# Fitting a nanobody to Tubby C 2

The nanobody covers a patch of loops and strands on Tubby C 2, a protein from Staphylococcaceae. The patch is rich in arginine and lysine, with a few hydrophobic side chains among them.

Target sequence: MRHYYWELDKRHNKRNVYITDEADNRIGEVKLSNEAGFDEKNSYTFTFKDNDTYFLGLKKRRFKDMNVARYRMIFRGEKFKLRERKIHNIMNFRVDGIINETLYVFKENATGVVEMIKNNTIIGRITDDEIVLNDNAERYEISVLIMMYFMFKLYKREDIPLKKYL

Starting nanobody: EVQLVESGGGLVQPGGSLRLSCAASGFTFDDYSMAWFRQAPGKEREFVAESVRGEEPNYGASVVGRFTMSRDDSKNTVYLQMNSLRAEDTAVYYCAALDWDDDDPNKDYWGQGTLVTVSS

Here is the predicted structure of the unmutated complex.
Amino acid sequence: MRHYYWELDKRHNKRNVYITDEADNRIGEVKLSNEAGFDEKNSYTFTFKDNDTYFLGLKKRRFKDMNVARYRMIFRGEKFKLRERKIHNIMNFRVDGIINETLYVFKENATGVVEMIKNNTIIGRITDDEIVLNDNAERYEISVLIMMYFMFKLYKREDIPLKKYL
Amino acid sequence: EVQLVESGGGLVQPGGSLRLSCAASGFTFDDYSMAWFRQAPGKEREFVAESVRGEEPNYGASVVGRFTMSRDDSKNTVYLQMNSLRAEDTAVYYCAALDWDDDDPNKDYWGQGTLVTVSS
Repeated sequence: MRHYYWELDKRHNKRNVYITDEADNRIGEVKLSNEAGFDEKNSYTFTFKDNDTYFLGLKKRRFKDMNVARYRMIFRGEKFKLRERKIHNIMNFRVDGIINETLYVFKENATGVVEMIKNNTIIGRITDDEIVLNDNAERYEISVLIMMYFMFKLYKREDIPLKKYL
Repeated sequence: EVQLVESGGGLVQPGGSLRLSCAASGFTFDDYSMAWFRQAPGKEREFVAESVRGEEPNYGASVVGRFTMSRDDSKNTVYLQMNSLRAEDTAVYYCAALDWDDDDPNKDYWGQGTLVTVSS
């Protein structure tokens, strides 16, 4: 398992959200993104140090009062669809989607931790304190877990201290 | 030719019940969110209910607990069971097949509507 951490850069009145590895090396940065058809307050990019960029956005509602959240993951010119699942008697955050022909599930576990599940196997988890992924996680898997955490916080209607820096 | 045909509308007393049906022809439900909307005179179209295969139906706040949506994929038909009807439920009810994936209104299908009147 590889561990990653949230880092805030406050120098020179800049406010940036970075992700660091166990050796305190920055691997990339989270930013808000304003794309047509997406909610400008809940759409993000994650950009690695080499400028490889991944987008996760919350779709604007098609119809007033339809409240099922829909998301799009976009990278390398391809779009992937994720959506909230409303399963009877489950009151926890759950988002399902197919990215590169693989099924991913993001769900809150019994302790309130968001887990990333790839084909029925837990491959990562994320909290306010750390991000944990399998050693062989793809860049898009790292990116989507990080950005999905903001979607989880939106679902919980919780303020994220990190979001104030975006 | 794709058609959605609603039926079951009519006049009903407050507190009564009606069941609406929407039969689809020329396509199958597999890739669509099937939904009910309603529009009262002078008001905006209002979301009532939606059904996606394999998921629990989703309801608008004004009807939750009183209306039940169901589907019969073998008959290519969706239903709206409306109970505890109120005067404010008076509207034209529309069946829709919505393109959930691309959000393209040109890929949506709409029925012609069926009138429900709730009156003493």

The structures here are modelled, so every effect on binding is a prediction rather than a measurement. Each candidate makes one or two swaps in the template, the best nanobody so far, and is compared with it. Numbering is sequential along each chain.

## 1. What does N58→S do in CDR2?

The nanobody's N58 rests against target V68 and hydrogen-bonds to target K86. With serine, the candidate ranks about the same and is set aside. S58 only grazes K86, but binder E55 gains a hydrogen bond to that residue's backbone, which may compensate.

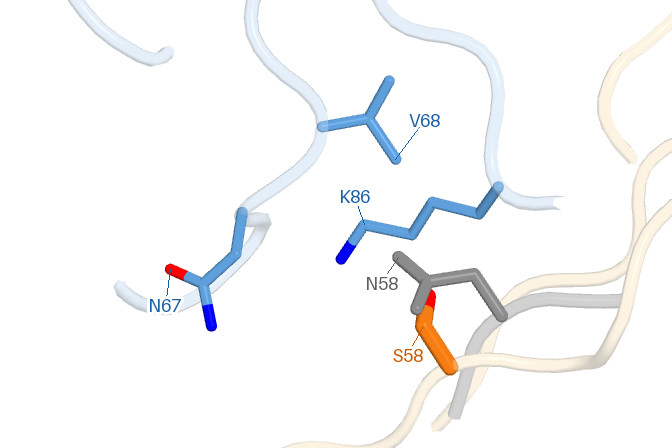
N58→S near target N67, V68 and K86, with the old side chain gray, the new one orange and target residues blue. Each close-up shows one of several predicted models, with close polar atoms joined by dashes; a bond that most other predictions lack is treated as absent in the text.

## 2. What happens with N58→G?

This swap removes the side chain that meets target V68 and K86. Predicted affinity holds level, and the template stays. Glycine makes no lasting contact with the target, so the asparagine probably contributes little.

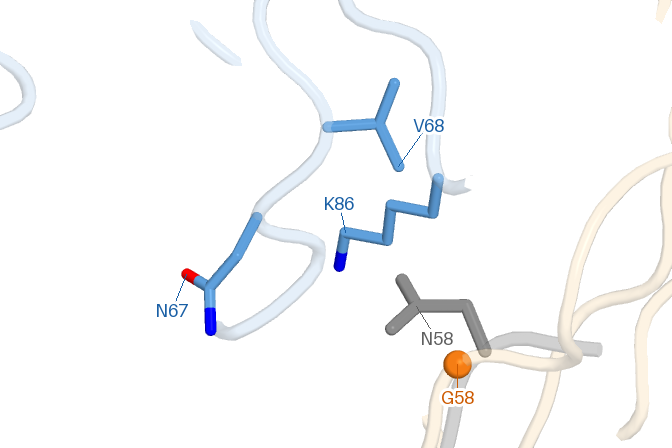
N58→G beside target N67, V68 and K86.

## 3. How does W100→F fare in CDR3?

The binder's W100 lies against target M66, R70 and R83. Phenylalanine ranks no better or worse, so tryptophan remains. The smaller ring touches only R83, suggesting that an aromatic group beside this arginine may be enough.

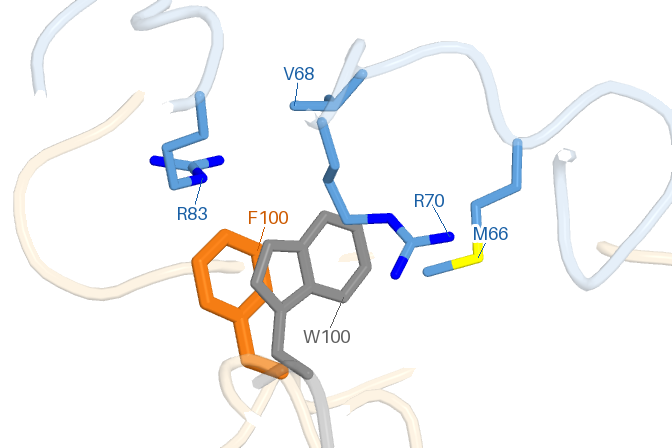
W100→F with target M66, V68, R70 and R83.

## 4. What comes of pairing V52→Y with E55→D?

In CDR2, V52 just brushes target R83, while E55 forms salt bridges with target R83 and R85. Predicted affinity rises, and the pair enters the template. Y52 now leans on R83, D55 keeps the R85 bridge, and binder S33 gains a hydrogen bond to R83. A broad ring plausibly suits arginine's long, flat-ended side chain, but this candidate alone cannot divide the credit.

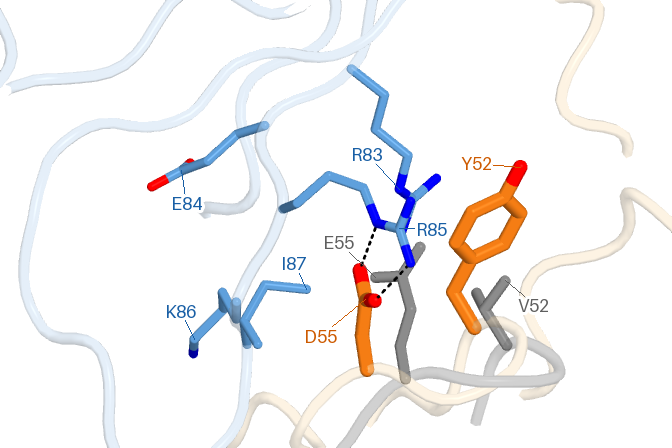
V52→Y and E55→D alongside target R83 through I87.

## 5. What is the effect of Y52→E?

This puts an acid where the binder's tyrosine meets target R83. The candidate ranks worse and is dropped. E52 does form a salt bridge with R83, but binder S33 loses its bond to that arginine. An exposed charge pair competes with water and may be worth less than hydrophobic contact here.

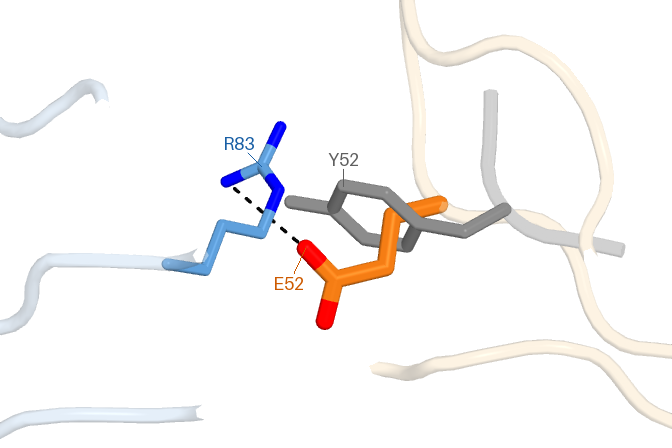
Y52→E next to target R83.

## 6. How do Y52→I and W100→Y work together?

Both binder rings contact target R83, and W100 also reaches target R70, K81 and L82. Predicted affinity is essentially unchanged, so neither swap is kept. I52 touches target V68 and R83, while Y100 lies against R83 and hydrogen-bonds to it. Isoleucine may supply enough hydrophobic surface, or the new bond may offset a loss.

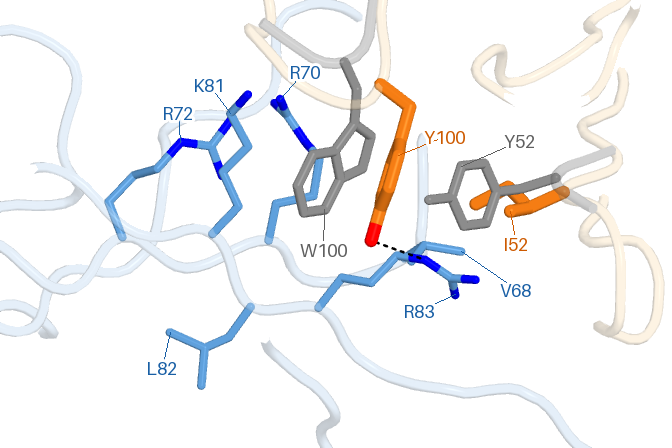
Y52→I and W100→Y among target V68, R70, R72, K81, L82 and R83.

## 7. Where does D108→Y lead?

The binder's D108, late in CDR3, forms a salt bridge with target R62. With tyrosine the candidate ranks better and becomes the template. Y108 only skims target R62 and F63, which hardly explains the gain. The effect may be indirect: binder P105 now meets F63, and binder N58 and A61 hydrogen-bond to target D65, although binder L98 loses contact with target F63 and M66.

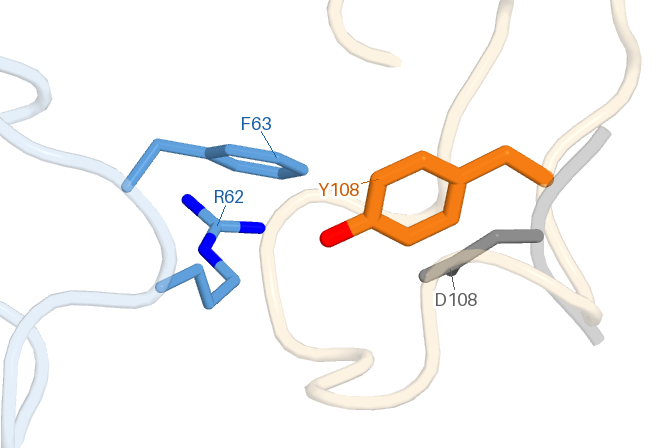
D108→Y near target R62 and F63.

## 8. What follows from Y52→V?

The binder's Y52 now spans target R83 and R85, and this swap restores the starting residue. Predicted affinity falls sharply, so tyrosine stays. Valine reaches only R83, and binder E50 loses its salt bridge to that arginine. Valine is probably too small here, which suggests that tyrosine contributed to the gain in candidate 4.

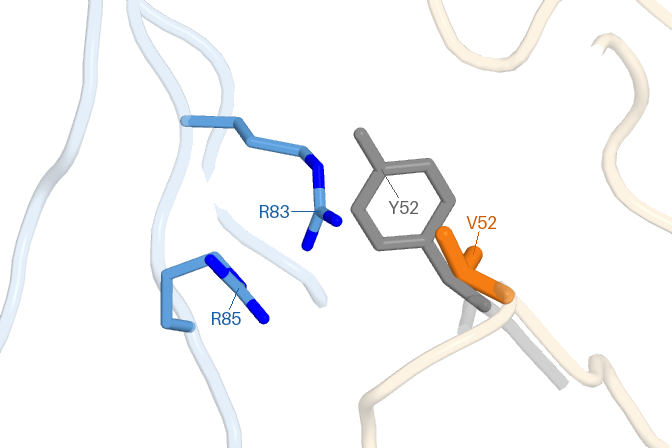
Y52→V with target R83 and R85.

## 9. What does D102→E change?

The binder's D102, in CDR3, hydrogen-bonds to target R62 through its own backbone. Lengthening the side chain by one carbon raises predicted affinity, and E102 joins the template. The backbone bond persists, and over in CDR2, D55 gains a salt bridge with target R83. The local contacts do not explain the improvement.

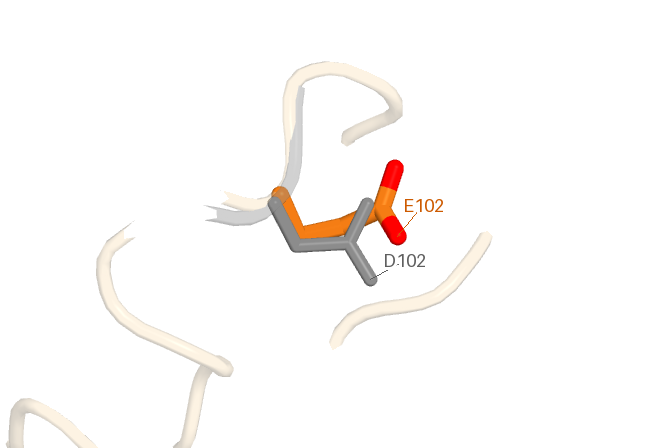
D102→E, with no target residue close enough to be drawn.

## 10. How does Y52→F compare?

This removes the hydroxyl from the binder ring lying against target R83 and R85. The candidate ranks about level with the template, which keeps tyrosine. F52 contacts both arginines too, so the hydrophobic ring probably matters more than the hydroxyl.

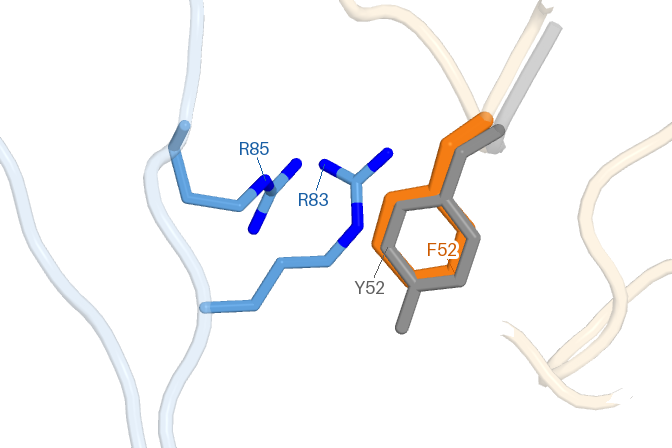
Y52→F beside target R83 and R85.

## 11. What happens when D101→S comes with E102→K?

The binder's D101 forms salt bridges with target K59, R70 and R72, and E102 has its backbone bond to target R62. The candidate ranks far worse and is discarded. Modelling finds no reliable placement for it, so its contacts are unknown. Removing two acids and adding a lysine likely spoils the charge match with this basic patch, though neither swap can be blamed alone.

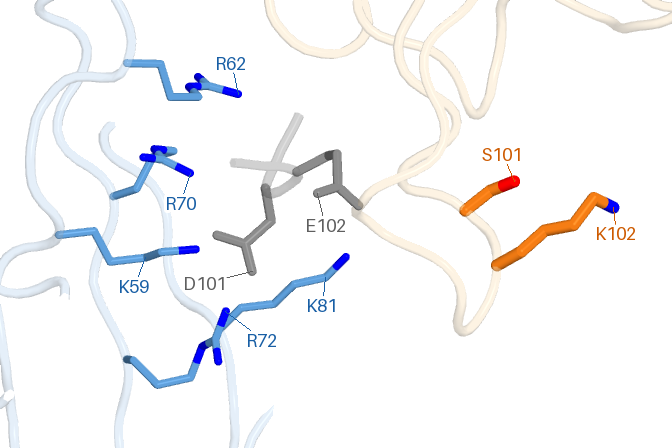
D101→S and E102→K, laid onto the template's pose, with target K59, R62, R70, R72 and K81.

## 12. What about N58→T?

In the current template, N58 touches target V68 and hydrogen-bonds to the backbone of target D65. Threonine leaves predicted affinity about where it was and is not adopted. It keeps the V68 contact without the hydrogen bond. As with serine and glycine, the position seems to ask little of its side chain.

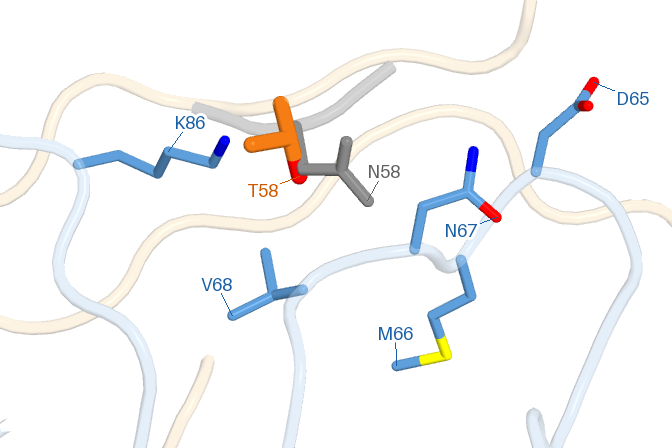
N58→T near target D65 through V68, and K86.

## 13. How do Y52→D and D55→H fare as a pair?

The binder's Y52 and D55 both engage target R83 and R85, the aspartate through salt bridges, and D55 also bonds to the backbone of target K86. Predicted affinity drops steeply, and the template stands. D52 forms a salt bridge with R83 and H55 touches it, but neither reaches R85 or K86. The loss echoes the result with glutamate at 52, although giving up the acid at 55 may also be costly.

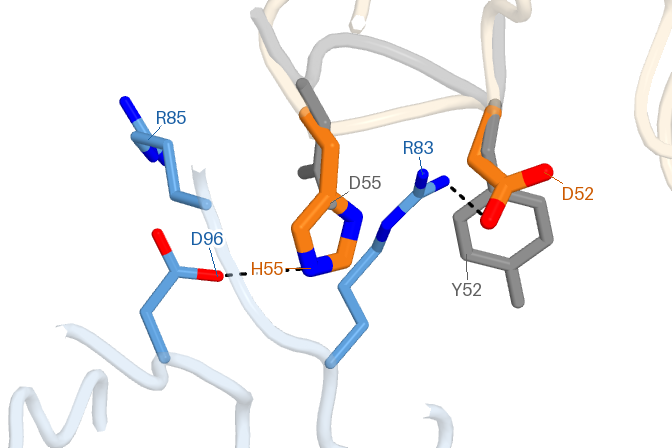
Y52→D and D55→H with target R83, R85 and D96, the old binder laid onto the new pose.

## 14. What results from D103→G?

The binder's D103, in CDR3, makes salt bridges with target K59 and R70. With glycine the candidate ranks far worse, so aspartate is retained. G103 scarcely reaches target R62, binder D101 loses its R70 bridge, and binder E102 loses its R62 bond. The aspartate probably both supplies charge and steadies the loop, which glycine would make more flexible.

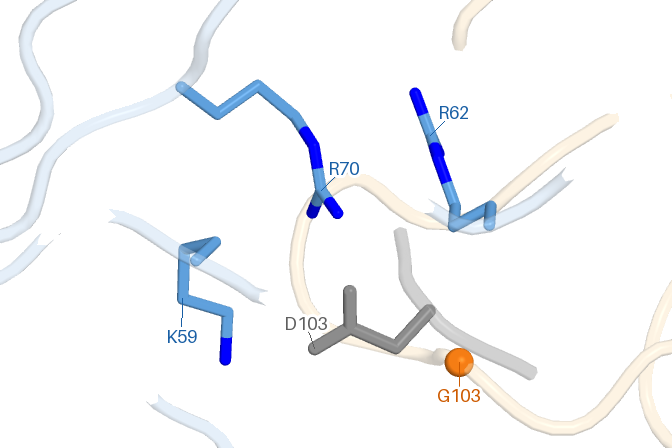
D103→G with target K59, R62 and R70.

## 15. What does S33→Y do in CDR1?

The binder's S33 makes only glancing contact with target R83. Predicted affinity falls with tyrosine, and serine stays. Y33 hydrogen-bonds to R83, but binder E50 loses its salt bridge there and binder D55 loses its bond to the backbone of target K86. Another large ring may crowd a site that CDR2 already fills.

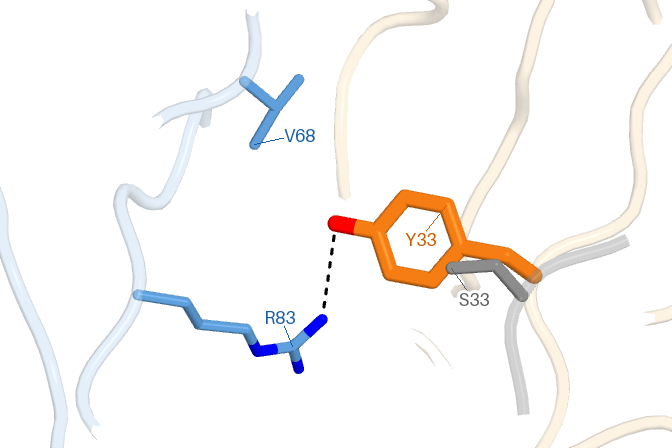
S33→Y near target V68 and R83.

## Which design ranks best overall?

Candidate 9 does, carrying V52→Y, E55→D, D102→E and D108→Y. It ranks far better than the starting nanobody, and its interface is predicted with confidence.

Final nanobody: EVQLVESGGGLVQPGGSLRLSCAASGFTFDDYSMAWFRQAPGKEREFVAESYRGDEPNYGASVVGRFTMSRDDSKNTVYLQMNSLRAEDTAVYYCAALDWDEDDPNKYYWGQGTLVTVSS

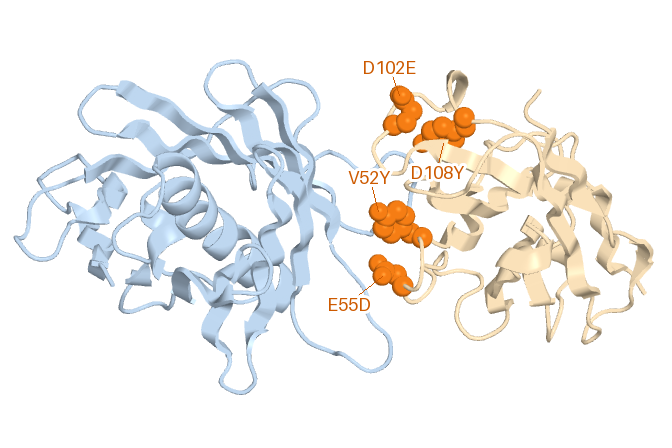
The final complex, with the target pale blue, the binder pale orange and side chains that differ from the start as orange spheres.

## What does this target want from a binder?

The predictions favor an acidic CDR3. Binder D101 and D103 pair with target K59 and R70, D101 also reaches target R72, and binder D99 pairs with target K81. The clearest evidence is for D103, the only one of these swapped alone. Glutamate is preferred to aspartate at 102, and tyrosine to aspartate at 108, for reasons the contacts leave unclear.

Against target R83 and R85, the models favor a large hydrophobic side chain at binder position 52, best supported as tyrosine or phenylalanine, flanked by the acids E50 and D55. Position 100 accepts each aromatic residue tried, and position 58 tolerates several small ones. Binder F37, F47 and P105 cover target F63, though none is swapped here.

The predictions argue against valine or an acid at 52, a bulky ring at 33, glycine at 103, and making the 101–102 pair more positive. Even on this basic surface, a new salt bridge does not guarantee higher predicted affinity.